# An antibody Fv against the helices and loops of a UPF0225 protein

The site on UPF0225 protein E2I14_16750 posed a problem of mixed chemistry. Greasy side chains, which favor being buried, lay beside acidic ones, which are costly to take out of water. Several loops also offered backbone groups for hydrogen bonding. A binder had to accommodate all of these at once.

The target sequence: MAKSNQALDCPCGTGKKFEQCCGVYLSGQELAPNALALMRSRYTAYVMEDQAYLQKTWHASTRPAVQLDQQESCKWLGLTIVAQQQDAQHGTVEFIAKYKVNGRAQRLHEKSNFVLEDGAWLYVDGVFPDQ

The starting antibody Fv: VH: DVQLQESGPSLVKPSQTLSLTCSVTGDSITSRSWSWIRKFPGNRLEYMGFVSQGGGTAYNPSLKSRISITRDTSKNQYYLDLNSVTTEDTATYYCANKRATYWGQGTLVTVSA VL: DIVLTQSPATLSVTPGNSVSLSCRASQSVDLFFHWYQQKSHESPRLLIKYFYIKMSGIPSRFSGSGSGTDFTLSINSVETEDFGMYFCQQSEDDIKTFGGGTKLEIK

The two are predicted to dock like this:
Amino acid sequence: MAKSNQALDCPCGTGKKFEQCCGVYLSGQELAPNALALMRSRYTAYVMEDQAYLQKTWHASTRPAVQLDQQESCKWLGLTIVAQQQDAQHGTVEFIAKYKVNGRAQRLHEKSNFVLEDGAWLYVDGVFPDQ
Amino acid sequence: DVQLQESGPSLVKPSQTLSLTCSVTGDSITSRSWSWIRKFPGNRLEYMGFVSQGGGTAYNPSLKSRISITRDTSKNQYYLDLNSVTTEDTATYYCANKRATYWGQGTLVTVSA
Amino acid sequence: DIVLTQSPATLSVTPGNSVSLSCRASQSVDLFFHWYQQKSHESPRLLIKYFYIKMSGIPSRFSGSGSGTDFTLSINSVETEDFGMYFCQQSEDDIKTFGGGTKLEIK
Repeated sequence: MAKSNQALDCPCGTGKKFEQCCGVYLSGQELAPNALALMRSRYTAYVMEDQAYLQKTWHASTRPAVQLDQQESCKWLGLTIVAQQQDAQHGTVEFIAKYKVNGRAQRLHEKSNFVLEDGAWLYVDGVFPDQ
Repeated sequence: DVQLQESGPSLVKPSQTLSLTCSVTGDSITSRSWSWIRKFPGNRLEYMGFVSQGGGTAYNPSLKSRISITRDTSKNQYYLDLNSVTTEDTATYYCANKRATYWGQGTLVTVSA
Repeated sequence: DIVLTQSPATLSVTPGNSVSLSCRASQSVDLFFHWYQQKSHESPRLLIKYFYIKMSGIPSRFSGSGSGTDFTLSINSVETEDFGMYFCQQSEDDIKTFGGGTKLEIK
């Protein structure tokens, strides 16, 4: 985020432009091809408050019934990928997302689980190593 | 589907408080942030402010301390109060979600003696 | 405050011709830029979010592009139902701001 502080850079921090990165998935042009791409696109969806994309990419078994962008005054500050693993049908992505709530910096550290079902990668759930 | 409906007076006298209600159906008032937006004669739009899903508020500085946005979760409604109105507050008032992807149909409020 | 300047204020066009509407931000709004349409006697409708992503149901003749400060809405082969007001909006701030609008009218 700090190094790629140019207009229209993708919020997910790859250094690519949004149109050629997460925008491809959020616009519906393509499905995310792997767990890491899905995780980055969901982070970007949180930044852009795209609830439809978040709902669509959430596995039905764990999907909340209520919208998830519940945080007040939240500003996302950046995403760091810590680790990732993937096989043909399952993936994990460990990341740190920084954000600000009511002027105070916060960190979300999550190890997220993803599955491939019917040609689409879906977020299932996660664990929080810092908690 | 989320639907928004404004209600309130169509005529308010100068110096009075303009009070409007937005009734929300198809979603719980506490699941989103909700805003008021107005359109002046001459087609200028002004984002007035919002109440967040957690109950906090933020207001357009141009309205200073004249504006209040509140909600009643038991009625699934949120409200606009605009104090000390003048004829320059004549506008069509819309309720909308914070991101302005859902809009009510709008209600014209005229401020006139 | 971020000021959005739309030009032209009025655009007269014969159906079938193509047009471009401009919006310039006084400072970068990055990708947090949107286009709205408002036809007579209707509420505003979001057309394009994040400068280029069309909302569901928006005809293919509409497209958007931008540079973070300069944004364009293009309508290829204008149809009679396209006439009305077009507003740009920034969402970089919690309190959104709109441009002054461009009126698209029949020539």

All structures and binding outcomes here were computed rather than measured. HC and LC mark the antibody's heavy and light chains, and numbering runs sequentially along each chain. Each candidate was made from the current lead and compared with it.

## The target's loops

Introducing LC D30I gave a steep decline in predicted binding. In CDR-L1, the aspartate had hydrogen-bonded to the backbone of target L8. Isoleucine's side chain cannot do that, which may explain the loss, although the candidate had no reliable pose to inspect. The starting design remained the lead.

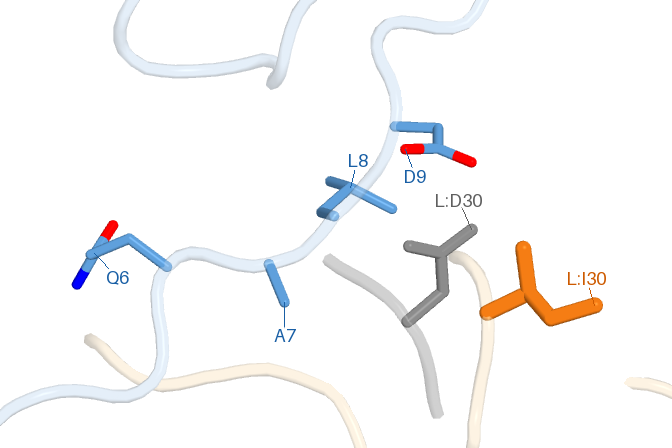
LC D30I near target A7, L8 and D9, with the old side chain in gray, the new one in orange and target residues in blue. Dashes in these pictures mark polar contacts in a single prediction; a bond that most other predictions lack is treated as absent in the text.

HC Q53T pushed predicted binding upward. In CDR-H2, glutamine's hydrogen bond to the backbone of target Q70 gave way to threonine packing against target D69. Elsewhere, LC D94 gained a hydrogen bond to target S73. The compact, branched side chain may have let this loop sit more comfortably. This candidate became the current lead.

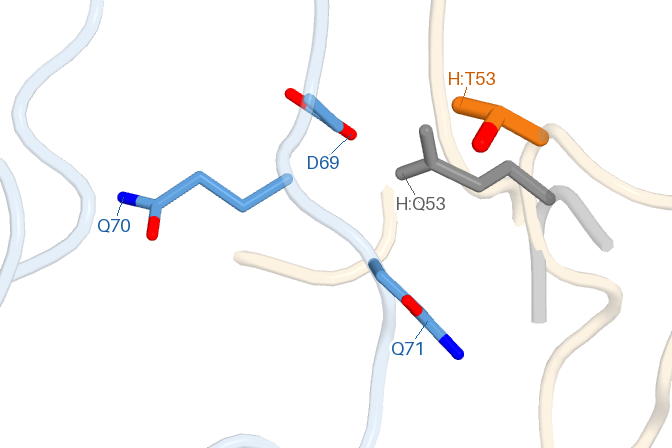
HC Q53T beside target D69, Q70 and Q71.

## The helical patch and its neighbors

In the model, LC Y52F appeared to leave the antibody better at binding. The CDR-L2 tyrosine had rested on target F18 and E19 and hydrogen-bonded to the backbone of target G23. Phenylalanine packed against all of them, and LC I53 picked up target L26. The ring evidently managed without its hydroxyl, though the contacts did not clearly explain the gain. The mutation was kept.

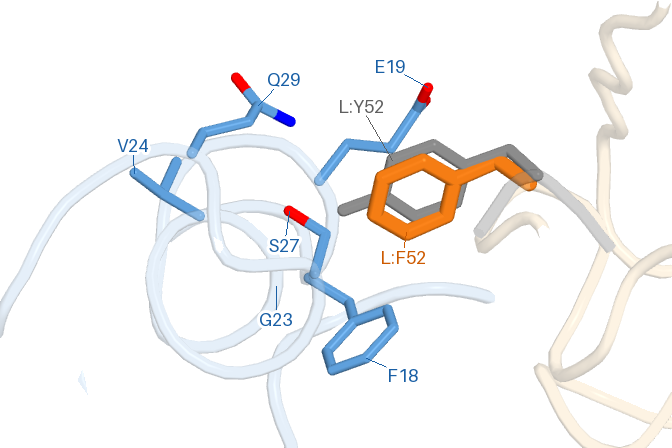
LC Y52F with target F18, E19 and G23.

With LC F52Y+I53E came a large drop in predicted binding, and no trustworthy pose. The first mutation restored a previously tolerated tyrosine. The second put a charge where isoleucine had lain against target F18, L26 and S27. Burying a carboxylate there would probably be costly, but the pair could not separate the two effects. Neither was kept.

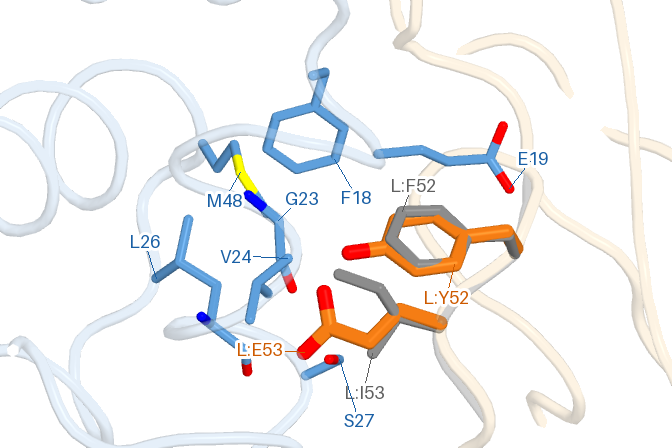
LC F52Y+I53E laid onto the earlier design's pose, near target F18, E19, L26 and S27.

HC T53S + LC L31Y sent predicted binding sharply downward. Serine gave up threonine's packing on target D69 and only grazed target E72. Tyrosine kept leucine's contact with target P11 but traded F18 for L8, V47 and M48. The pose shifted, bringing new CDR-L2 contacts while HC S31, R32 and S33 all lost hold of target D69. Either the bulkier ring or the missing methyl could have started the movement. The lead stood.

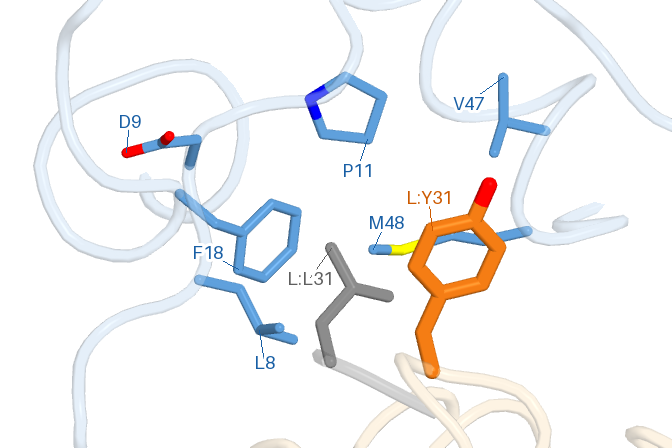
LC L31Y among target L8, P11, F18, V47 and M48.

HC S33N + LC L31I appeared to make a better binder in the model. Asparagine preserved the main-chain hydrogen bond from CDR-H1 to target D69, packed against that residue and added a hydrogen bond to the backbone of target Q70. Isoleucine retained target P11 and F18 while reaching L8. Both plausibly refined an existing fit, and they entered the lead together with the credit undivided.

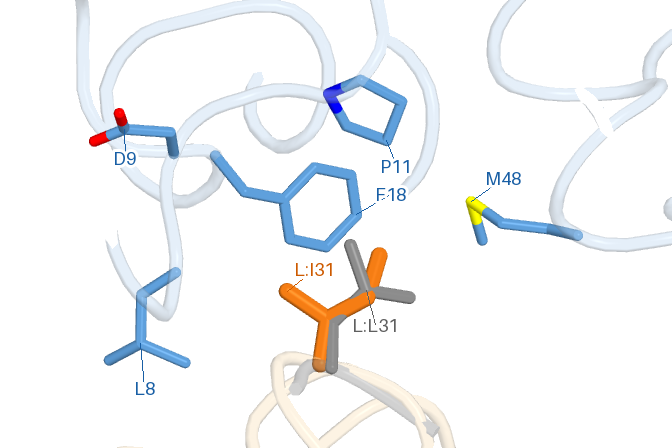
LC L31I against target L8, P11 and F18.

Introducing HC S31Q + LC F51W brought a steep fall in predicted binding. Glutamine kept serine's backbone-to-backbone hydrogen bond with target D69 and added packing on target V66 and L68. Tryptophan touched target L8 and E19, just as phenylalanine had. These contacts did not explain the fall, and both mutations were dropped.

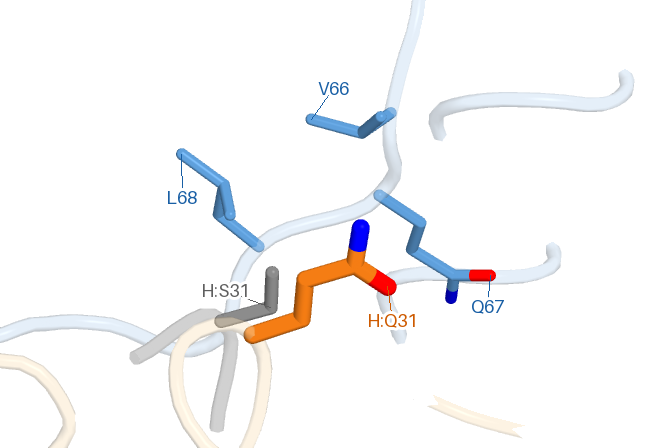
HC S31Q near target V66, Q67 and L68.

LC F52L moved predicted binding downward. Leucine still met target E19 but lost phenylalanine's contacts with target F18 and G23. Hydrophobicity alone seemed insufficient here, perhaps because it took a flat ring to span the helical surface. Phenylalanine stayed.

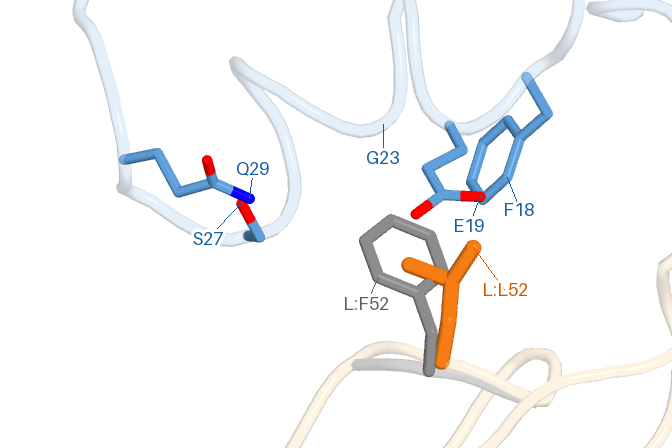
LC F52L beside target F18, E19 and G23.

In the model, HC S31T + LC I53M left binding about where it was. Threonine maintained the backbone bond with target D69 and reached target V66 and L68. Flexible methionine kept isoleucine's contacts with target F18 and S27 and extended to L26 and M48. Touching more of the target brought no clear benefit, so the lead was unchanged.

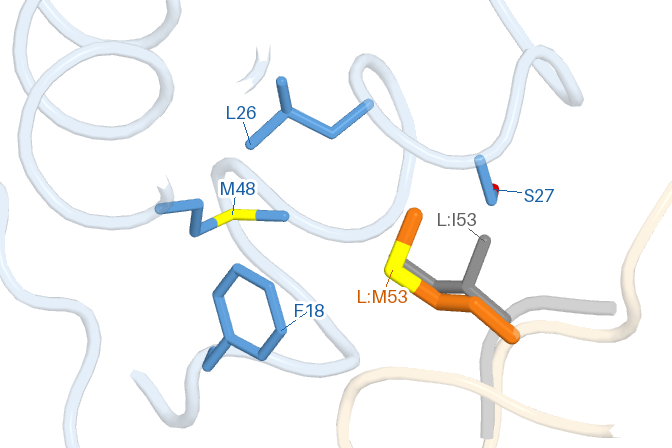
LC I53M with target F18, L26, S27 and M48.

## Around target L8 and M48

LC D30E+Y50L produced a large decline in predicted binding. Glutamate preserved the charge but lost the hydrogen bond to target L8's backbone, resting on target A7 instead. Leucine packed on target F18 and M48 but could not replace tyrosine's hydrogen bond to the M48 backbone. LC I31 and F32 also gained contact with target M48. The added packing apparently could not make up for the lost polar bonds, though neither mutation was isolated. Both were discarded.

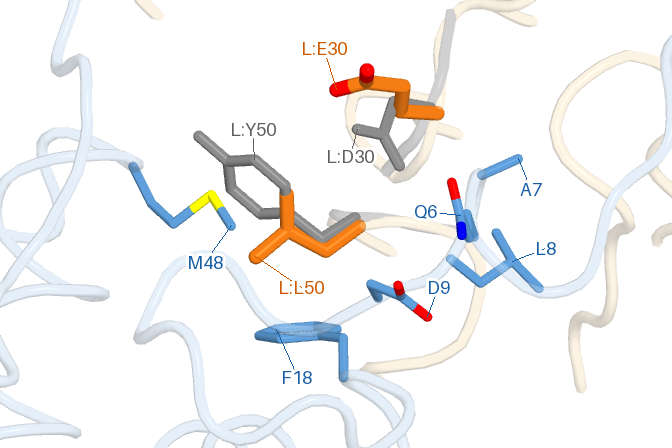
LC D30E+Y50L near target A7, L8, F18 and M48.

LC F51V drove predicted binding far down. Phenylalanine had packed against target L8 and E19, whereas valine scarcely reached L8. It was probably too short to bridge the loop and the helix, and the lead kept its ring.

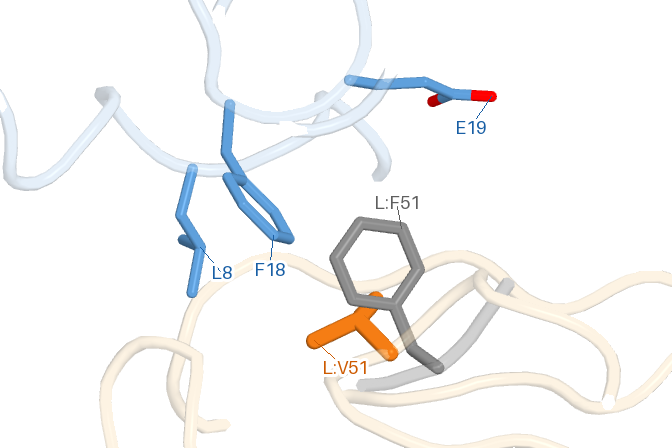
LC F51V with target L8, F18 and E19.

HC R99K appeared to leave modelled binding no better or worse. Like arginine, the CDR-H3 lysine packed on target E49 and hydrogen-bonded to its backbone. It also bonded to the backbone of target M48, while LC E92 lost a salt bridge with target K75. Either long, positive side chain seemed to suit this acidic neighborhood. Arginine was retained.

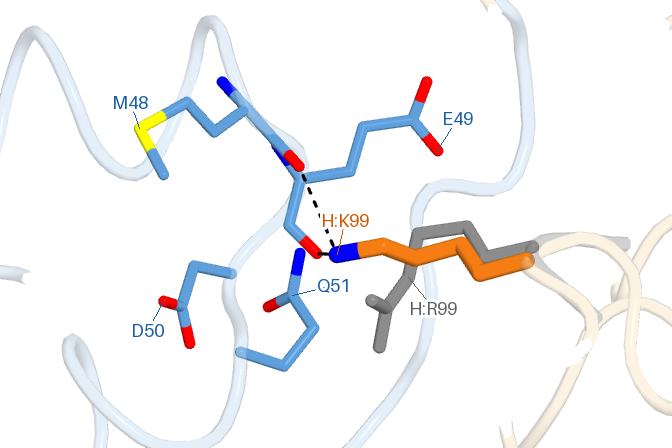
HC R99K beside target M48, E49 and D50.

## CDR-H1, CDR-H2 and CDR-L2

Introducing HC T53N + LC F52S caused a major loss of predicted binding. Asparagine only brushed target L68 and D69, where threonine had packed on D69. Serine left the ring's place on target F18, E19 and G23, making faint contact with L8 and E19. The pose moved, and although LC F51 gained target A7, HC S52, HC K98 and LC D30 lost their polar links to target Q71, E49 and L8, respectively. Weaker packing by both chains may have unseated the antibody. The lead held.

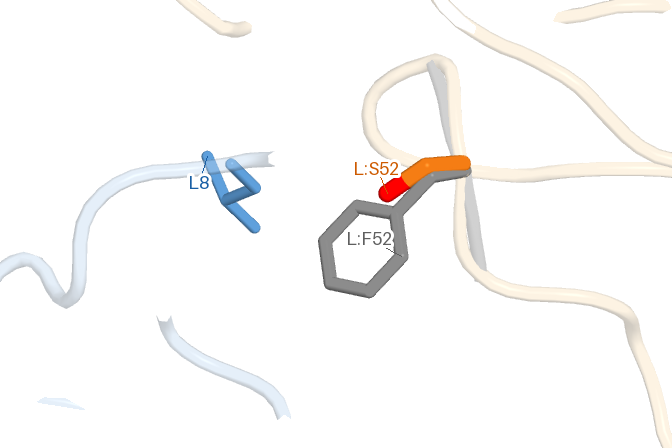
LC F52S near target L8, with the old binder laid onto the new pose.

HC S31F+S52F raised predicted binding. HC F31 kept the backbone bond with target D69 and packed on target V66 and L68. HC F52 exchanged serine's hydrogen bond to the backbone of target Q71 for packing along Q71, E72 and S73. The rings may have covered enough of this loop to outweigh both that loss and a broken salt bridge between LC E92 and target K75. Their separate contributions were unknown, and the pair became part of the current lead.

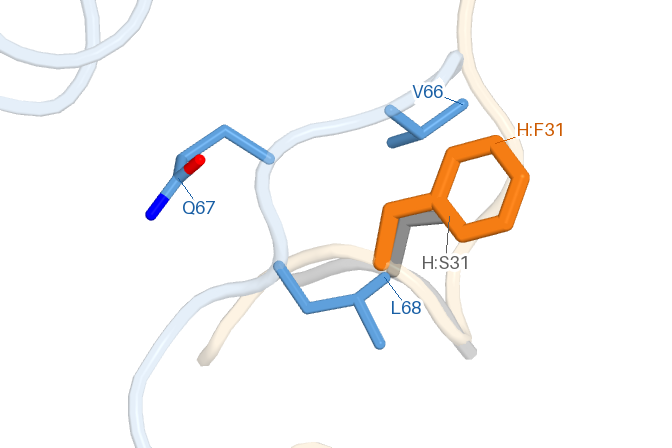
HC S31F against target V66, Q67 and L68.

In the model, LC F52S on its own left the antibody far worse at binding. Serine abandoned target F18, E19 and G23 for a hydrogen bond to the backbone of target L8. The pose shifted: LC I31 lost target P11 and F18, LC I53 gained target L8 and M48, and the salt bridge to target E49 passed from HC K98 to HC R99. This suggested that the ring helped position the whole antibody, and it stayed.

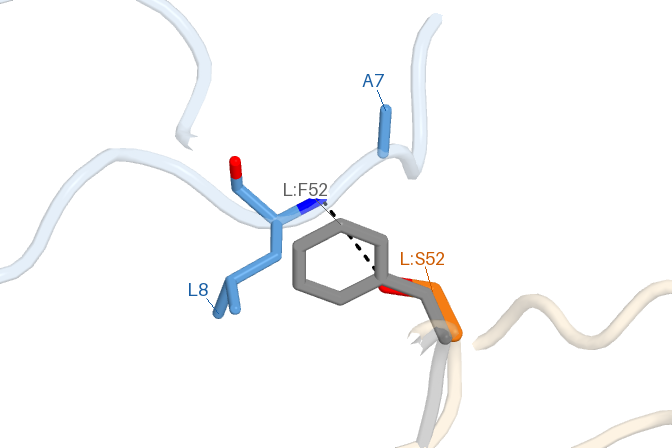
LC F52S near target A7 and L8, with the old binder laid onto the new pose.

Introducing LC F51Y gave no real shift in predicted binding. Tyrosine kept the contact with target L8 and met target F18 in place of E19. A ring of similar size seemed able to do the same job, and the lead was unchanged.

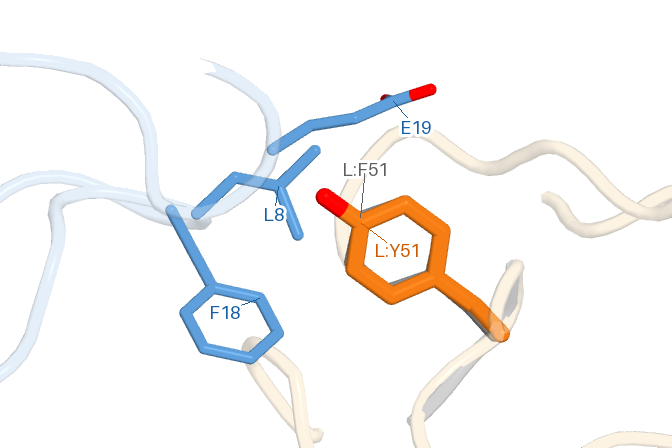
LC F51Y with target L8, F18 and E19.

LC F52Y left predicted binding essentially level. Tyrosine packed on target F18 and E19 and restored the hydrogen bond to target G23's backbone. Phenylalanine's earlier advantage therefore seemed to depend on the surrounding design. The result also pointed to LC I53E as the likelier culprit in LC F52Y+I53E, although that pair was tested in an earlier lead. Phenylalanine was retained.

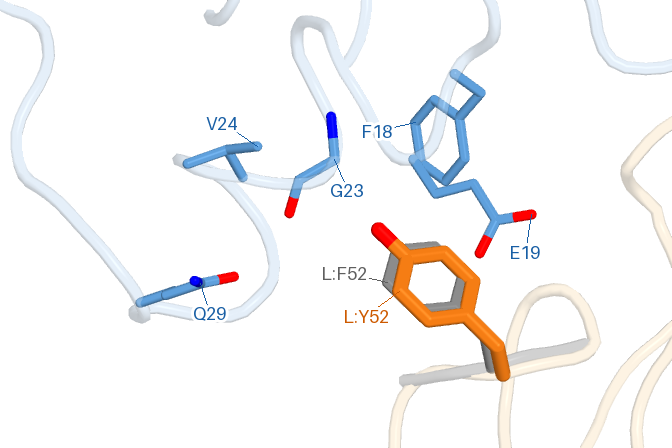
LC F52Y beside target F18, E19 and G23.

## The whole interface

The best design carried HC S31F+S33N+S52F+Q53T and LC L31I+Y52F. It was predicted to bind far better than the starting Fv, with a confidently modelled interface.

Its sequence: VH: DVQLQESGPSLVKPSQTLSLTCSVTGDSITFRNWSWIRKFPGNRLEYMGFVFTGGGTAYNPSLKSRISITRDTSKNQYYLDLNSVTTEDTATYYCANKRATYWGQGTLVTVSA VL: DIVLTQSPATLSVTPGNSVSLSCRASQSVDIFFHWYQQKSHESPRLLIKYFFIKMSGIPSRFSGSGSGTDFTLSINSVETEDFGMYFCQQSEDDIKTFGGGTKLEIK

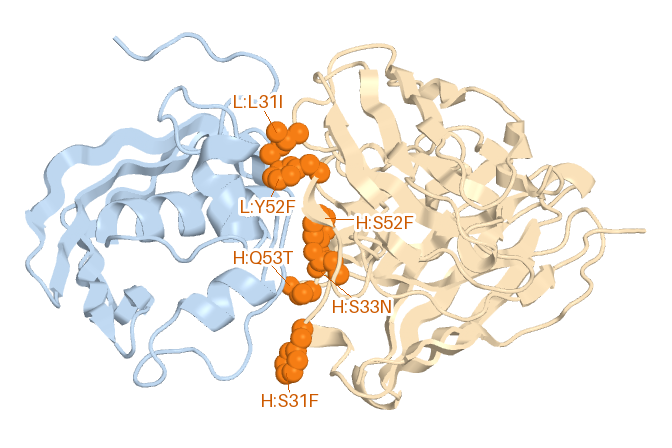
The whole final complex, with the target in pale blue, the binder in pale orange and side chains that differ from the start as orange spheres.

On the light chain, the predictions favored phenylalanine or tyrosine at LC 51 and LC 52, covering target L8 and the helical surface around F18, E19 and G23. Beside them, they favored isoleucine at LC 31 and a nonpolar residue, isoleucine or methionine, at LC 53. The stronger designs also preserved LC D30 and LC Y50, which hydrogen-bonded to the backbones of target L8 and M48.

On the heavy chain, the predictions favored following the target loop from V66 to S73, with threonine at HC 53, asparagine at HC 33 and phenylalanines at HC 31 and HC 52. The last three were supported only as members of pairs. Positive side chains faced the acidic residues: HC K98 at target E49, LC K49 at target D50, and arginine or lysine at HC 99.

The predictions argued most clearly against replacing the rings at LC 51 or LC 52 with smaller side chains, or making LC 30 hydrophobic. Less directly, they warned against a negative charge at LC 53. Extra contacts alone were a poor guide, especially when they came with a shifted pose or at the expense of hydrogen bonds to target L8 and M48.